# Fitting a helical minibinder to a mixed polar and nonpolar surface

A binder for a mixed surface has to cover exposed hydrocarbon without stranding the neighbouring polar groups, which lose their water as the interface closes. The DUF3572 domain-containing protein from Aureimonas ureilytica posed this problem with a largely helical site where aliphatic side chains lay among amides, hydroxyls and charges.

Target sequence: MRDRKTRSGKDAETIGIEALSFLASDQDLMQRFLDVTGIEADEVRTLVSHQSFFVGVLDFISAHEPTLMTFCGFAALQPDEVSNARRKLDAGW

Starting binder, 80 residues: MSEEEKIIEEFKKKIARIVKKIMKSSKKEKGKEMIELLAFLFAILGEKAIDSIEGLSEKGKKELKKVVKESYKKLLSLEN

Backbone model:
């Protein structure tokens, strides 16, 4: 009924940053992300200033449920907080 | 132990784990561009995360940023 212990209260930008940090902590995941998106490693420096990049990061993590659950543990999030953050970043507000 | 000291200690452990993973990856010669990317993201996301931590004094933030910067230099030296 109450899930306060697992809710983070983090805003969408923070969740996006943590998602990228999660990928950066595992080179296999990062390489898969780059392969799927067609992004070159040296392009990431520029892309981190764009919210649409973080939408792509969240989409990648969410597409594979075990990865999503691992990320939620890493960042102390509920899965619906991730989907809510993705929606907010995608809308641009 | 104070809450600030707990926050600093936990963050240092997280830094150490990430650095160790990146260092293991650097043993692959084909991973140069990936290692540069991981080190870059480690540094910029680490500093952003430190600036966002509630409950840290400016001194505590400085201490953690110093650890991030030292770790980043170590990661870059592995590429040479």
């Amino acid at each position: 009924m109450r899930d306060r212990k697992t809710r983070s209260g983090k805003d969408a930008e923070t969740i996006g940053i943590e998602a990228l940090s999660f990928l950066a902590s595992d080179q296999d995941l990062m390489q898969r992300f780059l392969d799927v998106t067609g992004i070159e490693a040296d392009e990431v420096r520029t892309l981190v200033s764009h919210q649409s990049f973080f939408v792509g990061v969240l989409d990648f993590i969410s597409a594979h449920e075990p990865t999503l659950m691992t990320f939620c543990g890493f960042a102390a999030l509920q899965p619906d907080e991730v989907s809510n953050a993705r929606r907010k970043l995608d809308a641009g507000w | 132990m104070s809450e600030e000291e707990k926050i600093i200690e936990e963050f240092k452990k997280k830094i150490a784990r990430i650095v160790k993973k990146i260092m293991k990856s650097s043993k692959k010669e084909k991973g140069k561009e990936m290692i540069e990317l991981l080190a870059f993201l480690f540094a910029i996301l680490g500093e952003k995360a430190i600036d966002s931590i509630e409950g840290l004094s400016e001194k505590g933030k400085k201490e953690l940023k110093k650890v991030v910067k030292e770790s980043y230099k170590k990661l870059l030296s592995l590429e040479n």

All structures and outcomes here came from computational prediction and assessment of the interface, and none was measured.

At the start, the binder's second helix made most of the contacts. Its L41 and L45 covered a nonpolar patch around target I17 and L20, while its L37 and F40 lay toward target V44 and R45. Each trial applied one or more swaps to the best design so far, called the parent. Swaps always refer to binder residues.

## Trial 1. L45->E

For binding to the target, L45->E was predicted to be detrimental. In the parent, this second-helix leucine rested against target I17, L20 and S21. With glutamate, the complex could not be modelled reliably. A carboxylate is costly to remove from water, and this largely nonpolar patch probably offered little in return.

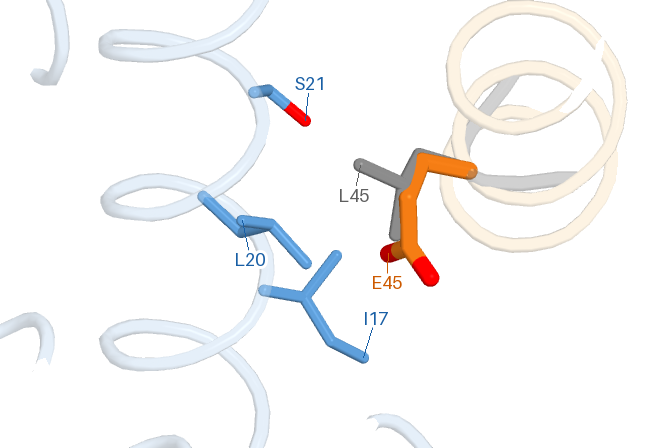
L45->E, overlaid on the parent's pose beside target I17, L20 and S21, with the old side chain gray, the new one orange and target residues blue. Dashes in these pictures mark polar contacts in a single prediction; the text goes by what most predictions agree on, which may be fewer bonds.

## Trial 2. K14->N

The binder carrying K14->N was expected to bind more weakly than the parent. This first-helix lysine had only grazed target F74, and the variant's placement was uncertain. So slight a contact does not explain the loss, although asparagine's poor helix-forming tendency may have contributed.

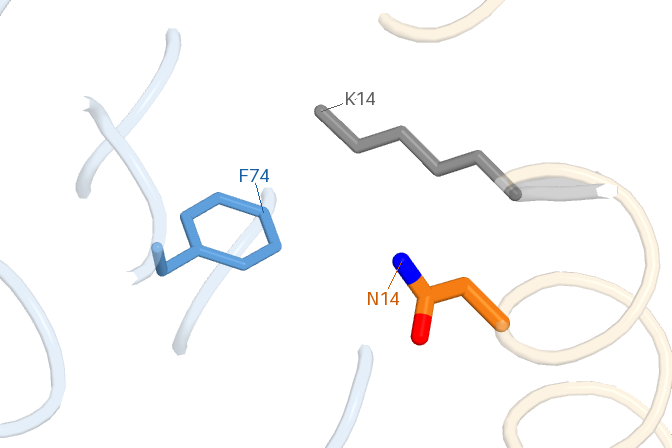
K14->N near target F74.

## Trial 3. L38->Q

L38->Q gave a large gain in predicted affinity. The second-helix leucine had lain against target A24, Q27 and M30. Glutamine stayed against target Q27 and hydrogen-bonded both to it and to the backbone of target A24. Its amide apparently satisfied polar groups that leucine could only cover. The variant became the parent.

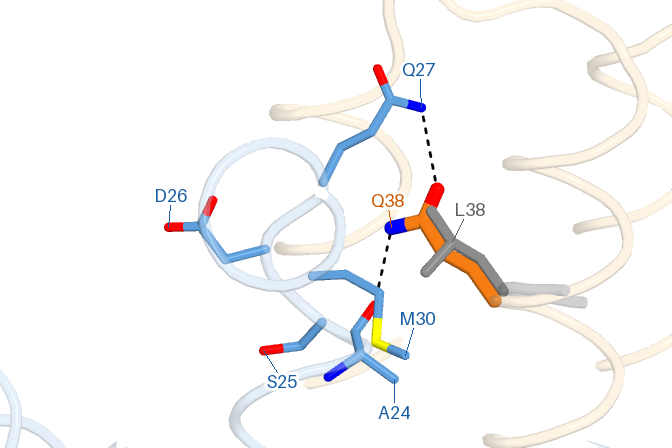
L38->Q among target A24, S25, D26, Q27 and M30.

## Trial 4. F40->L

The binder with F40->L fell far below the parent in predicted binding. Both side chains reached from the second helix to target R45, and a like-charge encounter between binder E33 and target D42 disappeared, so the contacts alone do not explain the loss. An aromatic face may suit arginine's flat, charged end better than a branched chain does. F40 stayed.

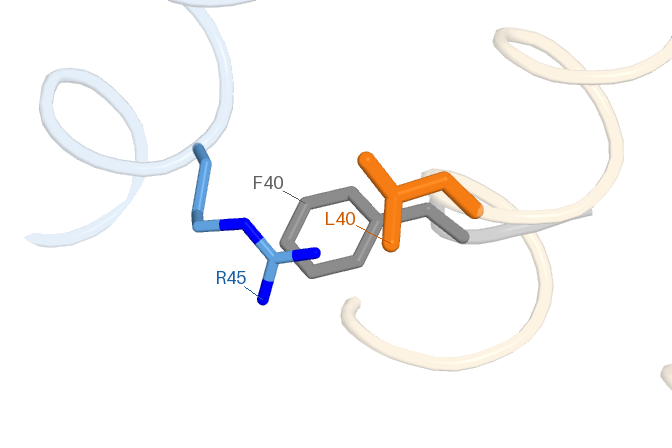
F40->L beside target R45.

## Trial 5. K14->Y

K14->Y was computed to be neutral for binding. In the current parent, the lysine formed a salt bridge with target E18 but also approached the positive target K10. Tyrosine instead leaned on target E18 and F74, and binder E33 no longer crowded target D42. Ring contact and reduced repulsion may have offset the lost bridge. The parent kept K14.

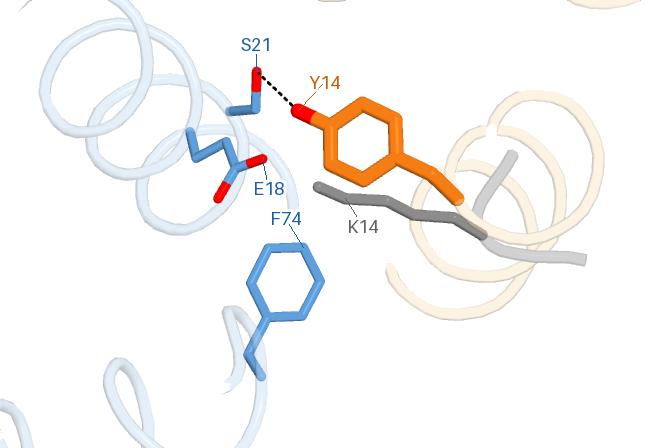
K14->Y near target E18, S21 and F74.

## Trial 6. K21->H

With K21->H, modelled binding was weaker than the parent's. The first-helix lysine had lain against target S25 and hydrogen-bonded to it, whereas histidine simply touched target D26 in the adjoining loop. The shorter, stiffer side chain probably could not reproduce that bond, and the swap was dropped.

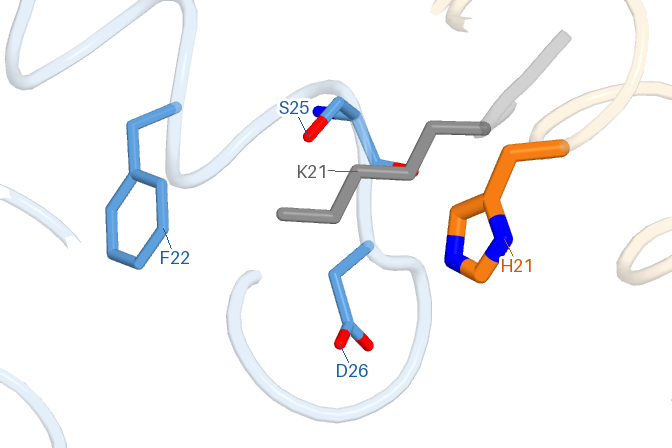
K21->H near target F22, S25 and D26.

## Trial 7. E33->G and L37->I

Together, E33->G and L37->I caused a large loss of predicted affinity. In the second helix, E33 had touched target A41 near the like-charged target D42, and L37 had covered target A41 and V44. The variant had no dependable binding geometry. Glycine can loosen a helix and isoleucine branches closer to the backbone than leucine, so either could have been responsible.

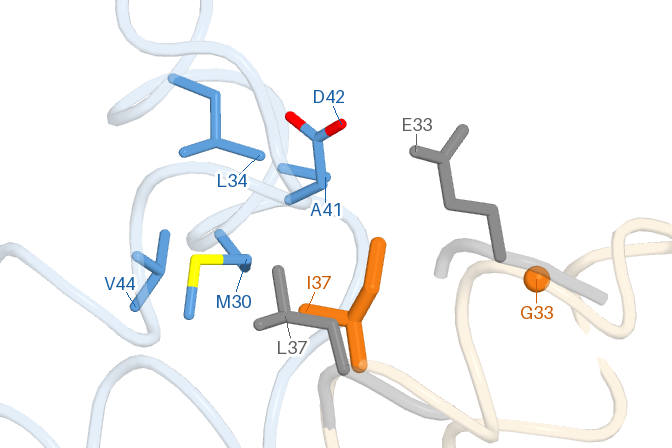
E33->G and L37->I facing target M30, L34, A41, D42 and V44.

## Trial 8. I35->L and F40->W

The binder with I35->L and F40->W was predicted to outbind the parent. Binder position 35 only brushed target Q27 with either residue. Tryptophan kept phenylalanine's contact with target R45 and also reached target V48. The larger ring is a plausible source of the gain, but the pairing left this unproven. Both swaps were carried forward.

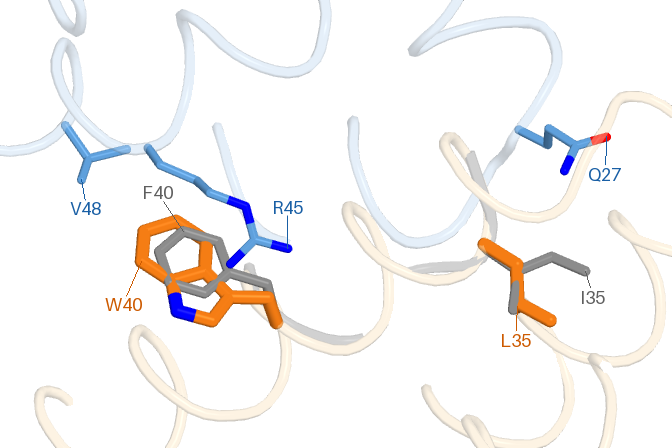
I35->L and F40->W with target Q27, R45 and V48.

## Trial 9. A49->L

For predicted binding, A49->L was beneficial. Alanine had made no lasting contact from its place on the second helix, whereas leucine reached target I17 and E18. It probably extended the nonpolar cover supplied by binder L45, one turn away, since even glutamate has a hydrocarbon stem to lean on. This variant became the parent.

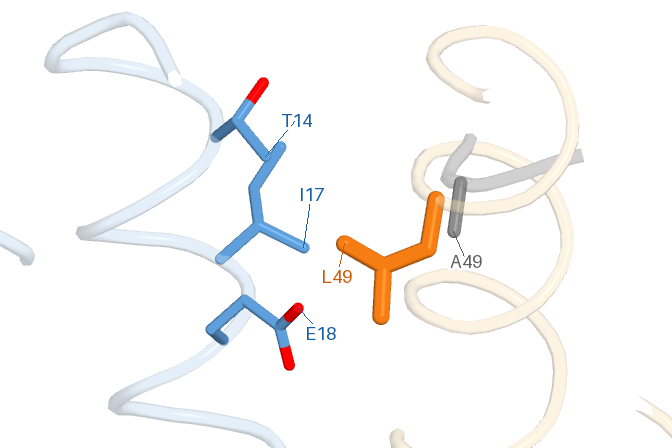
A49->L beside target T14, I17 and E18.

## Trial 10. M34->V

The M34->V binder was expected to bind about as strongly as the parent. Methionine had stretched from the second helix across target Q27, M30 and Q31, and valine kept the first two contacts. Elsewhere, binder K21 gained a salt bridge with target D26, and the backbone of binder G31 hydrogen-bonded to target Q27. These may have compensated for the shorter reach. M34 was retained.

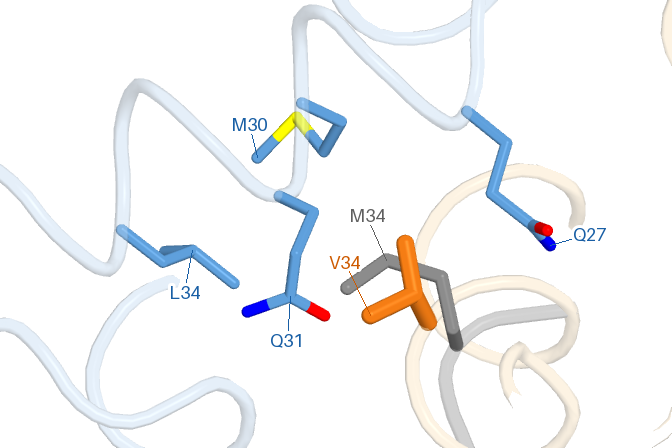
M34->V facing target Q27, M30, Q31 and L34.

## Trial 11. Q38->L, W40->F and L45->F

Combining Q38->L, W40->F and L45->F sharply lowered predicted affinity, and the variant could not be placed with confidence. The swaps removed the amide that bonded to target A24 and Q27, shrank the ring that reached target V48, and added bulk opposite target I17, L20 and S21. This trial could not divide the loss among them.

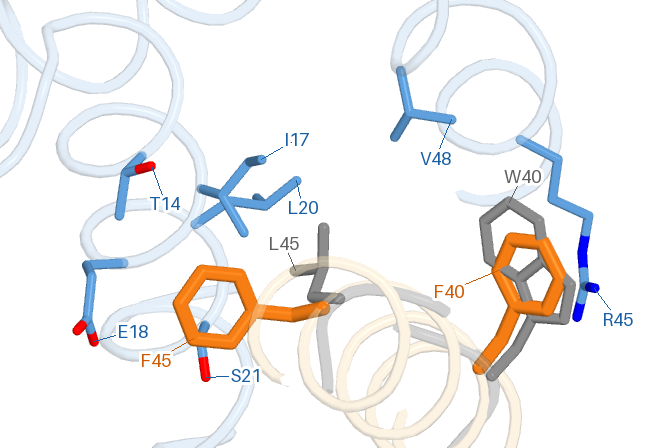
W40->F and L45->F, overlaid on the parent's pose, with target T14, I17, E18, L20, S21, R45 and V48.

## Trial 12. Q38->L

The binder with Q38->L alone underperformed the parent in the prediction. Leucine again covered target A24, Q27 and M30, but both hydrogen bonds were gone. Elsewhere, binder I18 met target S25, binder L41 left target M30, and binder E33 approached the like-charged target D42. Glutamine had now been favored over leucine in two backgrounds, supporting the inference that its hydrogen bonds mattered. Q38 stayed.

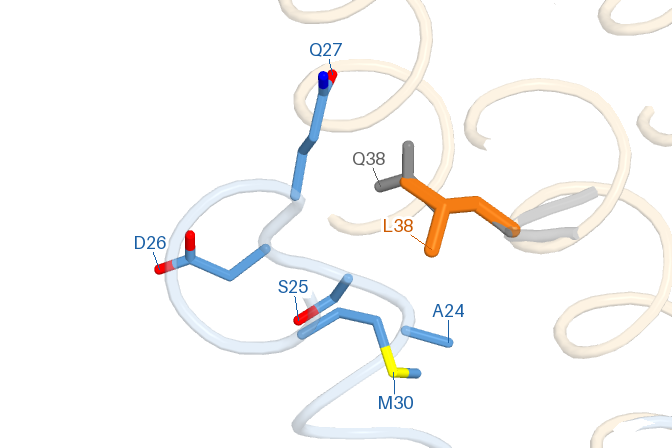
Q38->L among target A24, S25, D26, Q27 and M30.

## Trial 13. S52->L

S52->L was neutral for modelled binding. Serine, at the end of the second helix, had scarcely reached target T14, while leucine settled against target E13 and T14. Covering these polar residues at the rim may have buried too little hydrocarbon to matter. The swap was not kept.

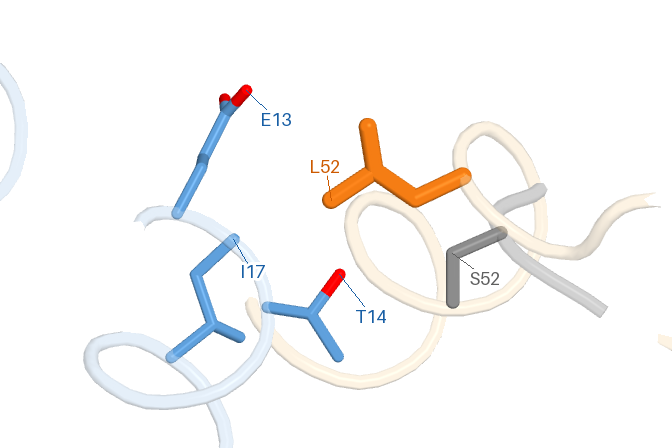
S52->L near target E13, T14 and I17.

## Trial 14. I22->V and L49->F

With I22->V and L49->F, binding was predicted to be far weaker than the parent's. Binder I22, in the first helix, had touched target S25, and binder L49 had covered target I17 and E18. No trustworthy arrangement emerged for the variant. Valine may have left a gap, or the rigid ring may have fitted poorly, but the two effects were not separated.

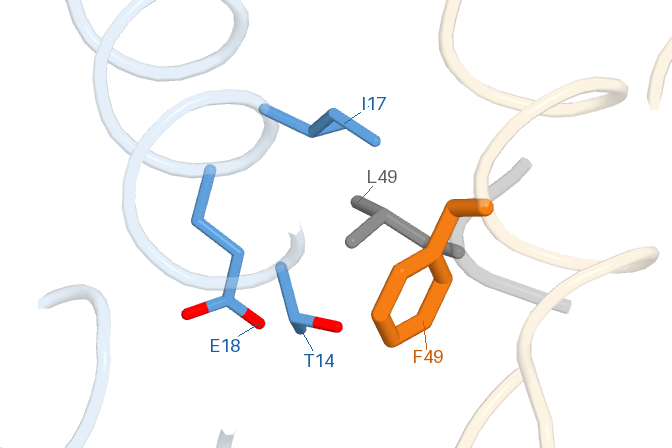
L49->F beside target T14, I17 and E18.

## Trial 15. I53->D

I53->D left predicted affinity about level. Neither residue made persistent contact with the target from this binder loop, and the only new encounter was between the like charges of binder K14 and target K10. Distance from the interface probably explained why so drastic a chemical change mattered so little. The parent kept I53.

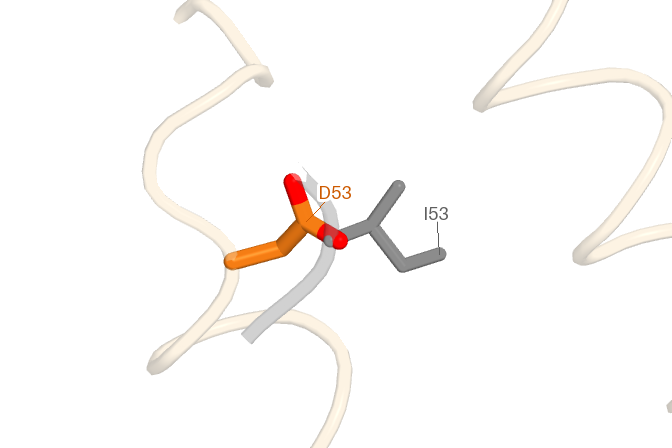
I53->D, with no target residue near enough to be drawn.

## Trial 16. W40->L

The binder with W40->L was computed to bind less well than the parent. Leucine still met target R45 but lost tryptophan's contact with target V48. It had now fallen short of both phenylalanine and tryptophan, which suggested that a broad aromatic surface suited this position better than hydrophobicity alone. W40 remained.

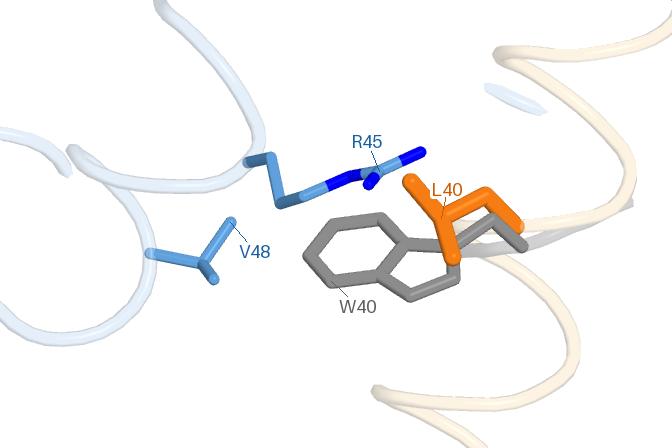
W40->L beside target R45 and V48.

## Trial 17. S25->E, A39->V and G46->S

S25->E, A39->V and G46->S were jointly beneficial for predicted binding. Binder S25, in the first helix, had touched target Q27. Glutamate kept that contact and added a hydrogen bond to the same residue's backbone, despite approaching the negative target D26. Binder positions 39 and 46 made no sustained target contact before or after.

Elsewhere, binder K14 bonded to the backbone of target F74 while nearing target K10, and binder I18 met target S25. Binder K21 left target S25, and binder L41 left target M30. The new hydrogen bonds may have helped, as may replacing a helical glycine, but no swap could be credited alone. All three entered the parent.

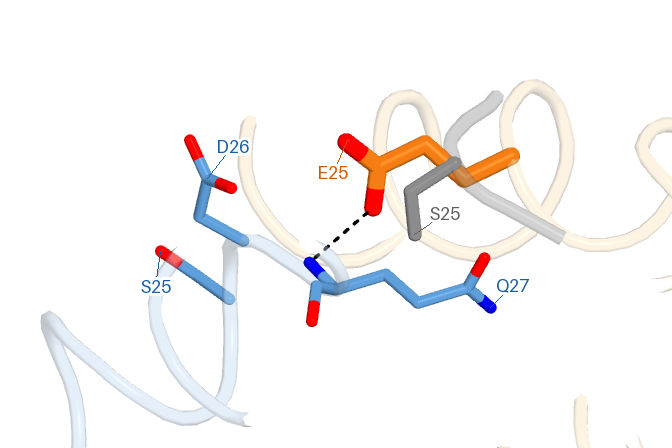
S25->E beside target S25, D26 and Q27.

## Trial 18. I18->A, K21->R and E25->V

The binder carrying I18->A, K21->R and E25->V was expected to bind far more weakly than the parent. All three lay in the first helix. Isoleucine had covered target S25 and F74, whereas alanine only skimmed target S25. Arginine exchanged lysine's salt bridge with target D26 for a hydrogen bond to target S25. Valine still touched target Q27 and removed the repulsion with target D26, but lost the backbone bond.

Binder K14 also lost its bond to target F74, and binder K30 left target Q27. The accumulated losses probably outweighed the gains, and the swaps were discarded.

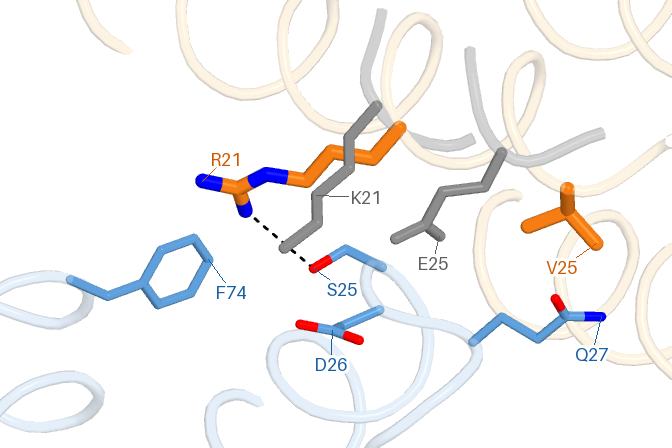
K21->R and E25->V with target S25, D26, Q27 and F74.

## What this target wants from a binder

The best design came from trial 17 and was predicted to bind far better than the start, with a confidently modelled interface. It carried S25->E, I35->L, L38->Q, A39->V, F40->W, G46->S and A49->L.

Final sequence: MSEEEKIIEEFKKKIARIVKKIMKESKKEKGKEMLELQVWLFAILSEKLIDSIEGLSEKGKKELKKVVKESYKKLLSLEN

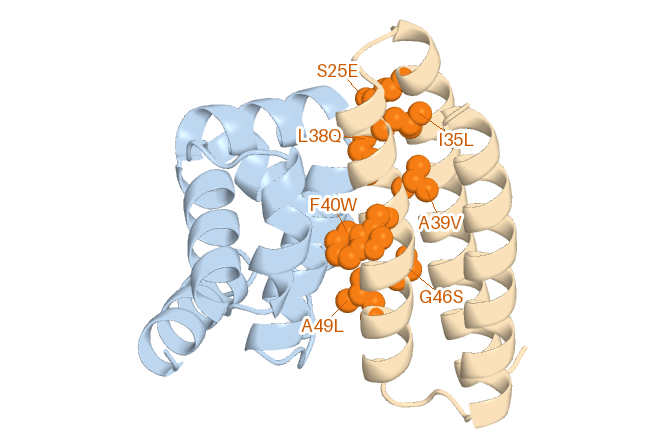
The final complex, with the target pale blue, the binder pale orange and side chains that differ from the start as orange spheres.

The predictions favored a second helix with a nonpolar face. Binder L45 and L49 covered the patch around target I17, while binder L37 and L41, never varied alone, lay against target V44. Two neighbouring positions called for different chemistry. Binder position 38 favored glutamine, which could hydrogen-bond to target Q27 and the backbone of target A24. Binder position 40 favored an aromatic ring against target R45, with tryptophan also reaching target V48.

Around this core, the best model used long polar side chains. Binder K14, K21 and K30 formed salt bridges with target E18, D26 and D28, respectively, and binder E25 bonded to the backbone of target Q27, although their individual worth was less certain. Binder positions 34, 52 and 53 tolerated the replacements tried without improving.

In the binder, the predictions argued against glutamate at 45, leucine at 38 or 40, asparagine at 14 and histidine at 21. Phenylalanine at 45 or 49 and glycine at 33 appeared only in losing combinations, so they warrant caution. Overall, the models favored added hydrocarbon where it met the target's own, and hydrogen-bonding partners where the binder covered polar groups.